# An antibody Fv against an acidic face of an acyl carrier protein

A helical aspartate stood out at this site on the acyl carrier protein from Symmachiella, cradled by the second heavy-chain loop of the starting antibody. Beside it ran a short, exposed turn, and more acidic side chains lay all around.

Target sequence: MTREEIYVEMQQALMDVLGLDADEVEPSSRFFHDLQGESIDLLDLSFQCQKKFGIDLKFQNLTTTGFLDTDDAGNLTAASAQRFQTAYPFLDIDQLRSDPSAEGIKNMLTVDALVSMVEHALTAVSAK

Starting Fv: VH: EVQLLESGGGLVQPGGSLRLSCAVSGISVSEININWVRQAPGKGLEWIGIIYGGGNTYYATWAKGRFTISRDNSKNTVYLQMNSLRAEDTAVYYCARLLSGKLKYKPIALWGQGTLVTVSS VL: DIQMTQSPSSVSASVGDRVTITCQSSPSVVKLVASWYQQKPGKAPKLLIYETSTLQSGVPSRFSGSGSGTDFTLTISSLQPEDFATYYCGGTSSYGRFITFGGGTKVEIK

Backbone model:
């Protein structure tokens, strides 16, 4: 699938999960802040995308996995940064470093990020 | 500018079937979320179900099995298929769009004019 | 199934009166939030209020909504001649996946 095809399917899933119109979904839209999604809705989106793409992808892992360990100065630890980069090599680690908090991670979860997660997972399946 | 127009109502015998149409103008039917609601003469409103822009459907419990919502994007039209019709299905049938916006508890906002279905011998 | 119980079924009131209509959702694990509709004879319903208390654009400020949990209220602060109609509460679940309506309240002027 092309990235554009993945986006169209993601848009449709977001419409059905959140009751949105098509024009209310943009690549820069943040799932929690701009689309008004909640944690339960992210689980539903994961289920819808598993059905659409035939992959086992848990979007909620971005927000529930421990990427937020900080040192005494409040900087992201090297161990957390490495875990994040290994799981999400397509996301901007510097964005996380600038705000290593639960709200900072939620701000990274845009529609574009969701599409990248699907694209990455599909590429990994194809390589097998 | 968005408009909804129901059609296909009429007289049908008990046990019969009827398909209603909701023609959508001003927007693609796949970009919005459309409900069916009915109202028996002199009675209240009764929600039948919804089809979302991505194609998923949900129904009132009483409607499952007899009523089916479908869509044809090339005709920009939503359908309500009604089977095994009974006298109590006599009503004005409305198609209606959910309110746009990023809100959790979305109400029905834009209604069509309705089409009358009469189930009678 | 979840029901919205609306009361009263009718009210007779004078111009200038305060009218209050109530709606209660049955207990359920599925949360419903109220919307309110006005319907005049021969017309489709018109949305007045959604998400309990948010006034729809173009609706006069004499209409207001309140409530929490399972109990919801529509208030018309000063009834006008054009407000005679039937009013329905609508209960809406998350993103409109399930919708149900109260039985209606007929408001008669005078």
């Amino acid at each position: 699938m092309t990235r554009e095809e993945i986006y169209v399917e993601m848009q449709q899933a977001l419409m059905d999960v959140l009751g949105l119109d098509a024009d209310e979904v943009e690549p820069s839209s943040r799932f929690f802040h701009d689309l008004q999604g909640e944690s339960i809705d992210l689980l539903d989106l994961s289920f819808q995308c598993q059905k659409k793409f035939g992959i086992d992808l848990k979007f909620q892992n971005l927000t529930t996995t421990g990427f937020l360990d900080t040192d005494d100065a409040g900087n992201l630890t090297a161990a957390s940064a490495q875990r994040f980069q290994t799981a999400y090599p397509f996301l901007d680690i510097d964005q996380l470093r600038s705000d290593p908090s639960a709200e900072g991670i939620k701000n990274m979860l845009t529609v574009d990020a969701l599409v990248s997660m699907v694209e990455h997972a599909l590429t990994a399946v194809s390589a097998k | 500018e968005v408009q909804l127009l129901e059609s296909g109502g009429g007289l049908v015998q008990p046990g019969g079937s009827l398909r209603l149409s909701c023609a959508v103008s001003g927007i693609s039917v796949s970009e919005i979320n459309i409900n069916w609601v009915r109202q028996a003469p002199g009675k209240g409103l009764e929600w039948i179900g919804i089809i979302y822009g991505g194609g998923n459907t949900y129904y009132a419990t009483w409607a499952k099995g007899r009523f089916t919502i479908s869509r044809d994007n090339s005709k920009n039209t939503v359908y309500l298929q009604m089977n095994s019709l009974r006298a109590e299905d006599t009503a004005v049938y409305y198609c209606a769009r959910l309110l746009s916006g990023k809100l959790k508890y979305k109400p029905i906002a834009l209604w069509g004019q309705g089409t009358l279905v009469t189930v009678s011998s | 199934d979840i029901q919205m119980t609306q009361s009263p079924s009718s009210v007779s009131a004078s111009v200038g009166d305060r009218v209050t209509i109530t709606c209660q959702s049955s207990p359920s694990v599925v949360k419903l939030v109220a919307s309110w509709y006005q319907q005049k004879p021969g017309k489709a319903p018109k949305l007045l209020i959604y998400e309990t208390s948010t006034l729809q654009s173009g609706v006069p400020s004499r209409f207001s909504g309140s409530g929490s949990g399972t109990d919801f209220t529509l208030t018309i602060s000063s009834l006008q001649p054009e407000d005679f109609a039937t009013y329905y509460c609508g209960g809406t679940s998350s993103y409109g996946r399930f919708i149900t309506f109260g039985g209606g309240t007929k408001v008669e002027i005078k």

Every structure and every effect on binding described here was computed, and none was measured. Residues are numbered sequentially along each chain, without an antibody numbering scheme.

The aspartate was target Asp16, and the turn held target Gly19, Leu20 and Asp21. Heavy CDR-H1 and CDR-H3 met that turn and the acids beyond it, while light CDR-L3 reached target Asp41 and Asp44. Each mutant was built on the running best, initially the starting Fv, and compared with it.

## The loops around the Gly19 turn

Light R97Y replaced an arginine that formed a salt bridge with target Asp44 and hydrogen-bonded to the backbone of target Val17. The modelled interaction got much weaker. The tyrosine kept the backbone bond and packed against Val17, but the salt bridge was gone, and heavy-chain contacts shifted too. A neutral ring was probably a poor substitute for a positive charge beside Asp44.

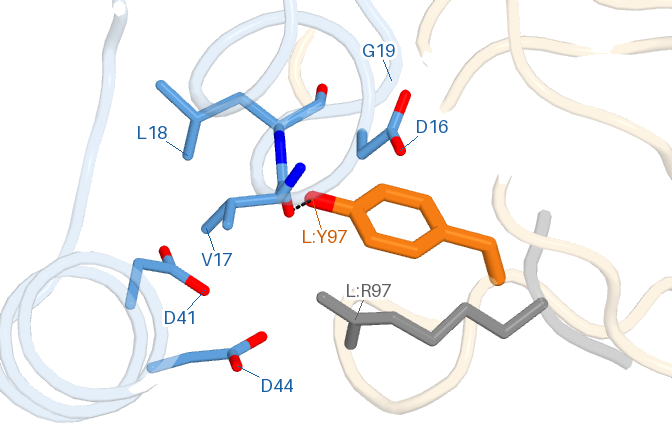
Light R97Y near target Val17 and Asp44, with the old side chain gray, the new one orange and target residues blue. These views use one predicted model apiece and draw its polar contacts as dashes; only those that persist from model to model count as bonds in the text.

Heavy K106Q altered a CDR-H3 lysine that lay against target Gly19 and hydrogen-bonded to its backbone. The mutation was predicted to be tolerated, with no clear gain, and was not kept. Glutamine bonded to the backbone of target Leu18 instead, suggesting that a neutral donor could do this job about as well as a charged one.

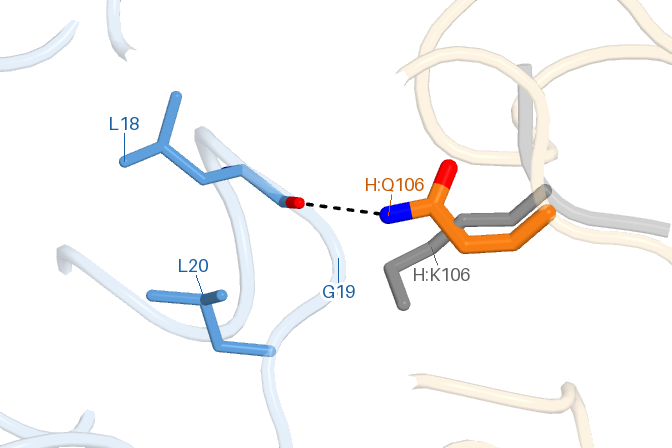
Heavy K106Q beside target Leu18, Gly19 and Leu20.

Heavy Y52W enlarged the CDR-H2 ring that rested on target Asp16 and Gly19. Predicted affinity was far lower. Tryptophan covered the same residues, but heavy Gly55 and Asn56 lost their backbone bonds to Asp16, and heavy Asn33 lost its bond to target Leu20. Although new bonds appeared, the bulkier ring seemed to have unsettled its neighbours.

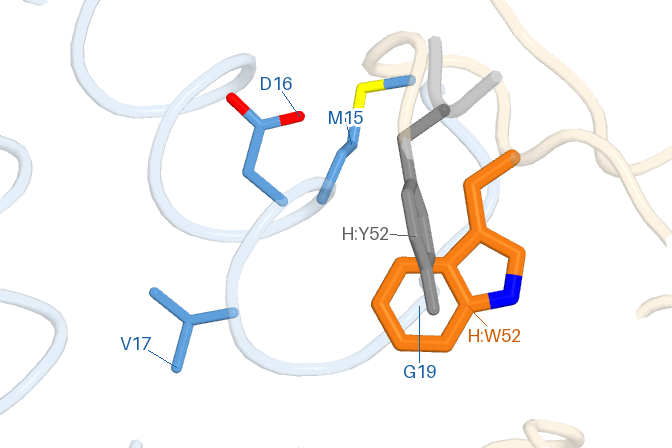
Heavy Y52W against target Asp16 and Gly19.

Heavy I32K put a charge in place of a CDR-H1 isoleucine that only grazed target Met15 and Asp21. Predicted affinity stayed about level, and the starting Fv remained the running best. The lysine made a salt bridge with Asp21, but heavy Asn33 let go of the turn's backbone and heavy Asn56 lost a bond to Asp16. The gains and losses may have cancelled.

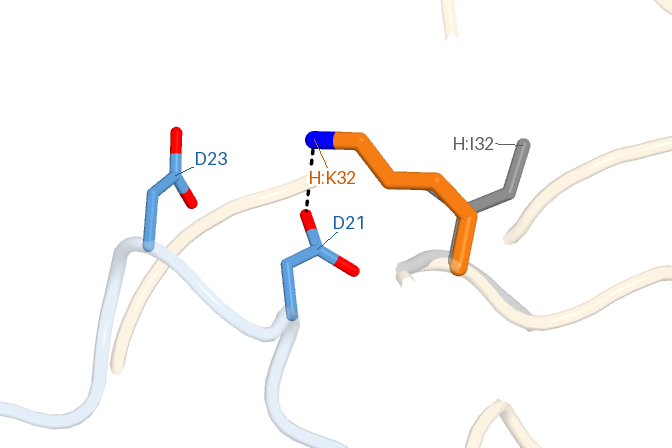
Heavy I32K near target Asp21 and Asp23.

## The tyrosines of CDR-L3 and CDR-H2

Light Y95L removed a tyrosine that packed against target Leu18 and Asp41 and hydrogen-bonded to the latter. The modelled interface deteriorated sharply. The complex could not be placed with confidence, so there were no new contacts to read. Leucine lacks both the reach and the hydroxyl of tyrosine, and either could have mattered.

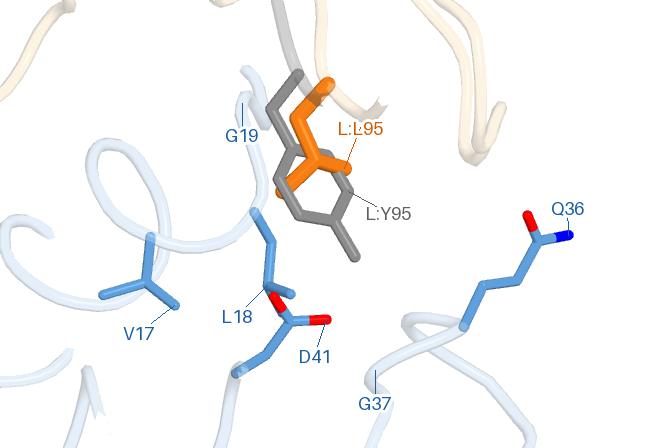
Light Y95L with target Leu18 and Asp41.

Heavy Y52F took just the hydroxyl from the ring lying over target Asp16 and Gly19. This was expected to reduce affinity, and the tyrosine stayed. Phenylalanine packed on the same residues and nothing else changed, so the contacts did not explain the loss. Perhaps the hydroxyl suited these polar surroundings better than a bare ring edge.

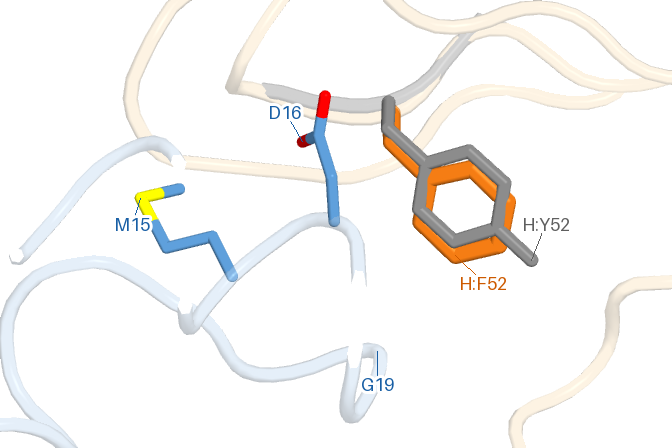
Heavy Y52F over target Met15, Asp16 and Gly19.

Light Y95M offered a flexible side chain in place of the tyrosine spanning target Leu18 and Asp41. It was predicted to be severely damaging. Methionine still touched Leu18 but abandoned Asp41, and heavy Asn33, Asn56 and Lys106 each lost hydrogen bonding. Together with the leucine mutant, this suggested that hydrophobic bulk could not replace a ring presenting a donor to Asp41.

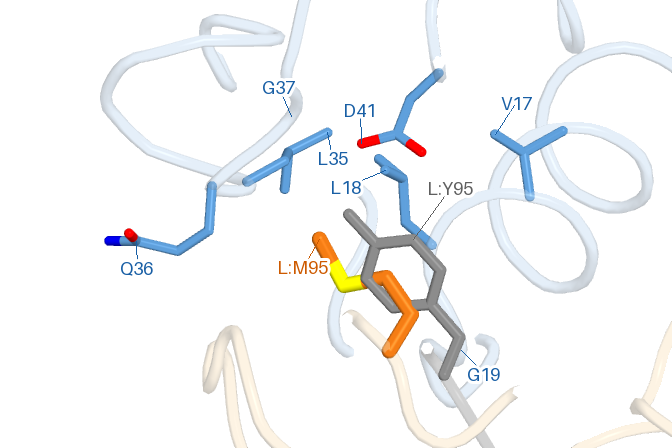
Light Y95M near target Leu18, Gly19 and Asp41.

## CDR-H1 and CDR-H2 along the Asp16 helix

Heavy N33H exchanged an asparagine that hydrogen-bonded to the backbone of target Gly19 and Leu20. The modelled interaction got stronger, and this mutant became the running best. Histidine preserved the bonding while also packing against target Met15, Gly19 and Leu20. Its flat, polar ring probably buried more surface while still satisfying the exposed backbone.

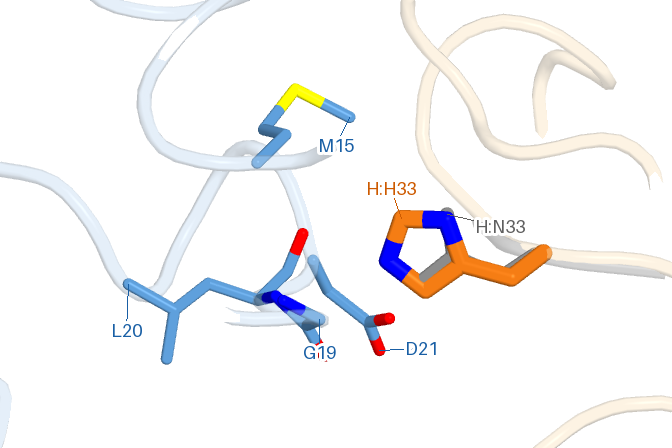
Heavy N33H beside target Met15, Gly19 and Leu20.

Heavy G54H, made with His33 now in place, added a ring to a glycine whose backbone bonded to target Asp16. Predicted affinity fell a long way. No reliable pose emerged, leaving the cause uncertain, but a side chain here might have crowded the helix or strained the loop.

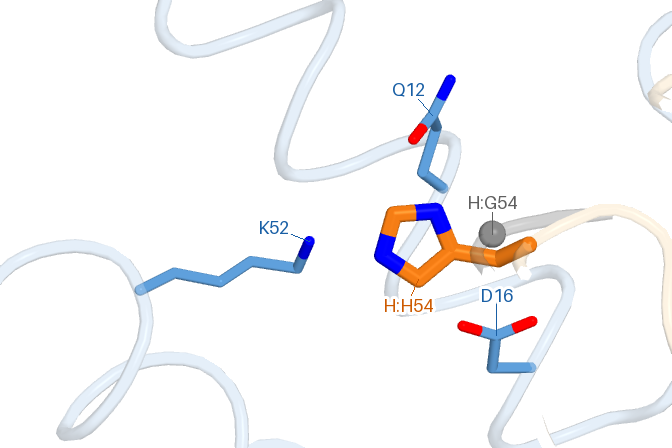
Heavy G54H near target Gln12, Asp16 and Lys52.

Heavy Y52D swapped the ring on target Asp16 and Gly19 for a short acid. The modelled interface deteriorated badly, and the binding arrangement was too uncertain to interpret. Lost packing and repulsion from Asp16 were both plausible. With tryptophan and phenylalanine also falling short, the position seemed to favor tyrosine's particular size and polarity.

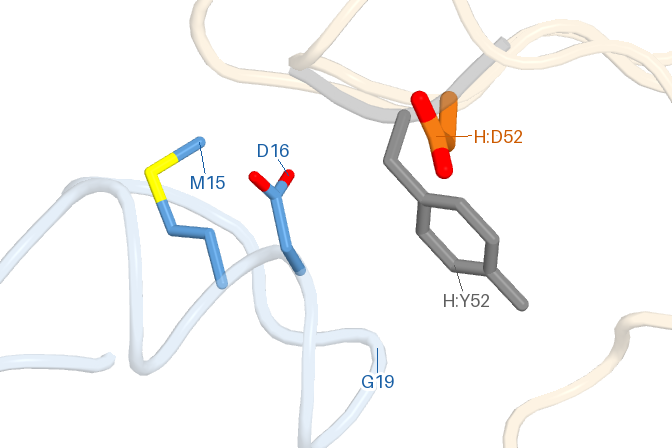
Heavy Y52D facing target Asp16 and Gly19.

Heavy G54Q put a flexible amide on the glycine that bonded through its backbone to target Asp16. The mutation was expected to reduce affinity greatly. Again the complex had no dependable geometry. Since a ring and a flexible chain fared alike, the loop probably needed glycine's small size or its unusual backbone freedom.

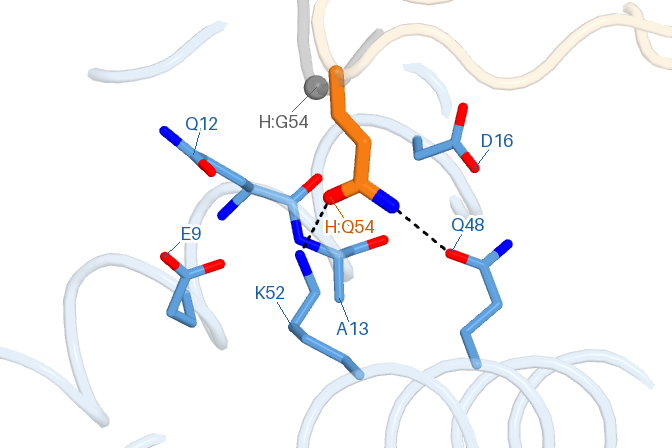
Heavy G54Q near target Gln12, Asp16 and Gln48.

Heavy E31L changed a glutamate that packed on target Ala22 and shared a backbone-to-backbone hydrogen bond with it. The modelled interaction became far weaker, and the glutamate was retained. Leucine still touched Ala22, but the bond had disappeared. Because that bond did not use the side chain, the mutation may have shifted the loop itself.

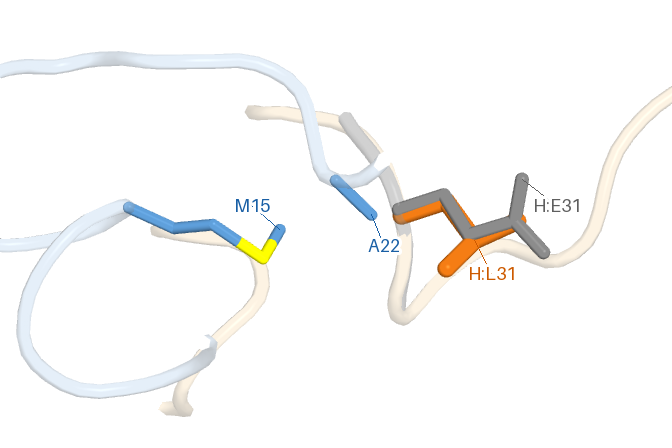
Heavy E31L next to target Met15 and Ala22.

## Small residues facing Glu24 and Asp16

Heavy G101N gave a side chain to the CDR-H3 glycine whose backbone bonded to target Glu24. Predicted affinity was lower. The bond survived, and heavy Lys102 even gained a backbone bond to Glu24, so the contacts offered no explanation. The cost may have lain in a loop conformation that glycine adopts more easily.

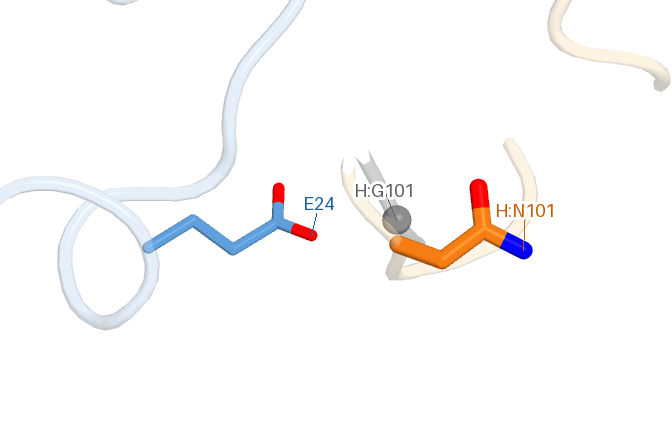
Heavy G101N beside target Glu24.

Heavy G101R placed a long, basic side chain on the same glycine, with its backbone bond to target Glu24. This was predicted to be highly damaging. Arginine scarcely reached Glu24, and the bond was lost. Despite the complementary charge, it fared worse than asparagine, consistent with a tight spot where larger residues cost more.

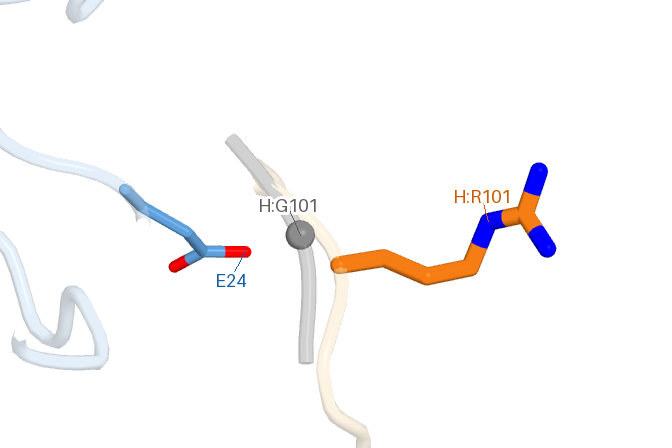
Heavy G101R beside target Glu24.

Heavy S100K lengthened the adjacent serine, which only brushed target Asp21 and Glu24. The modelled interface improved, and Lys100 joined His33 in the running best. The lysine lay along Asp21 and Glu24 and formed a salt bridge with target Asp23. It apparently reached an unpaired acid without disturbing the existing contacts.

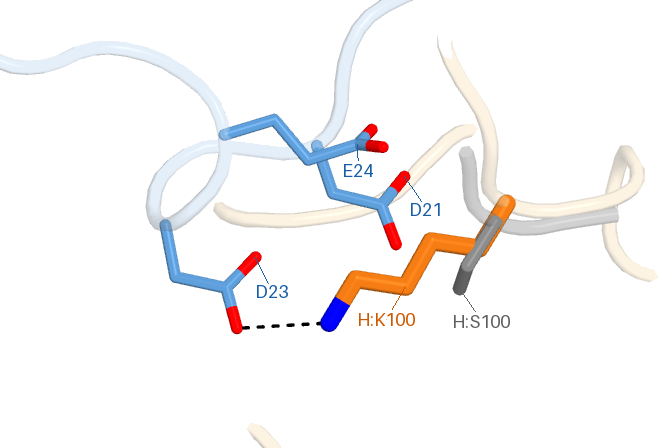
Heavy S100K among target Asp21, Asp23 and Glu24.

Heavy G53E introduced an acid at a CDR-H2 glycine in only glancing contact with target Met15 and Asp16. The modelled interaction weakened drastically, and the mutant was set aside. Without a trustworthy pose, crowding, loop strain and repulsion from the nearby target acids could not be told apart.

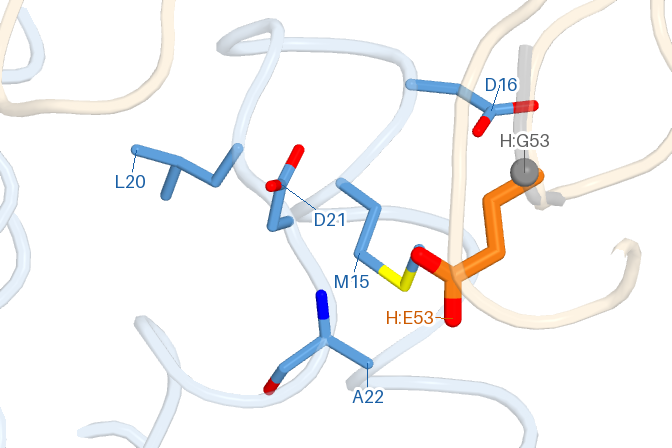
Heavy G53E laid onto the earlier design's pose, near target Met15, Asp16 and Asp21.

## What this surface asks of a binder

The best design overall carried heavy N33H/S100K. Its interface was confidently modelled, and its predicted affinity was much higher than that of the starting Fv.

Final Fv: VH: EVQLLESGGGLVQPGGSLRLSCAVSGISVSEIHINWVRQAPGKGLEWIGIIYGGGNTYYATWAKGRFTISRDNSKNTVYLQMNSLRAEDTAVYYCARLLKGKLKYKPIALWGQGTLVTVSS VL: DIQMTQSPSSVSASVGDRVTITCQSSPSVVKLVASWYQQKPGKAPKLLIYETSTLQSGVPSRFSGSGSGTDFTLTISSLQPEDFATYYCGGTSSYGRFITFGGGTKVEIK

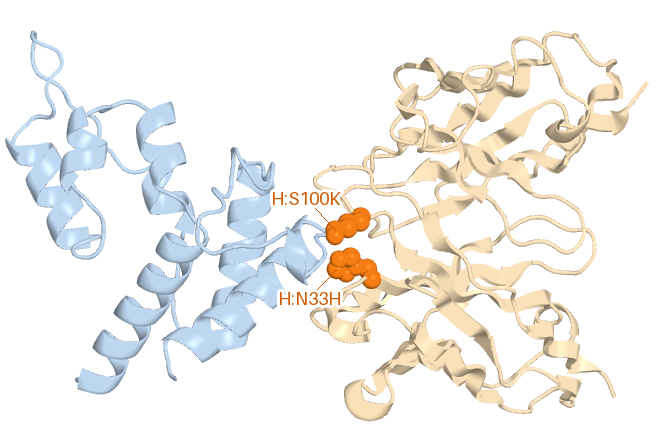
The whole final complex, with the target pale blue, the binder pale orange and the side chains that differ from the start as orange spheres.

Around target Asp16, the predictions favored a compact CDR-H2, with heavy Tyr52 for packing, glycine at heavy 53 and 54, and hydrogen bonds from heavy Gly54, Gly55 and Asn56. At the Gly19 turn they favored polar groups that meet the backbone. Histidine at heavy 33 added packing and remained bonded to target Leu20 in the final model, while heavy 106 accepted either lysine or glutamine. Heavy Glu31 and Gly101 were best left to make their backbone bonds to target Ala22 and Glu24.

For the other acids, the predictions favored well-placed partners: light Tyr95 for target Asp41, light Arg97 for target Asp44 and heavy Lys100 for target Asp23. Heavy Arg97 and Lys104 also paired with target Asp21 and Glu38, though neither was varied. Positive charge alone was not enough, as heavy I32K and G101R showed. The predictions argued against side chains on the tested glycines, new acids near Asp16, and hydrophobic replacements for the polar residues that held the loops against the target.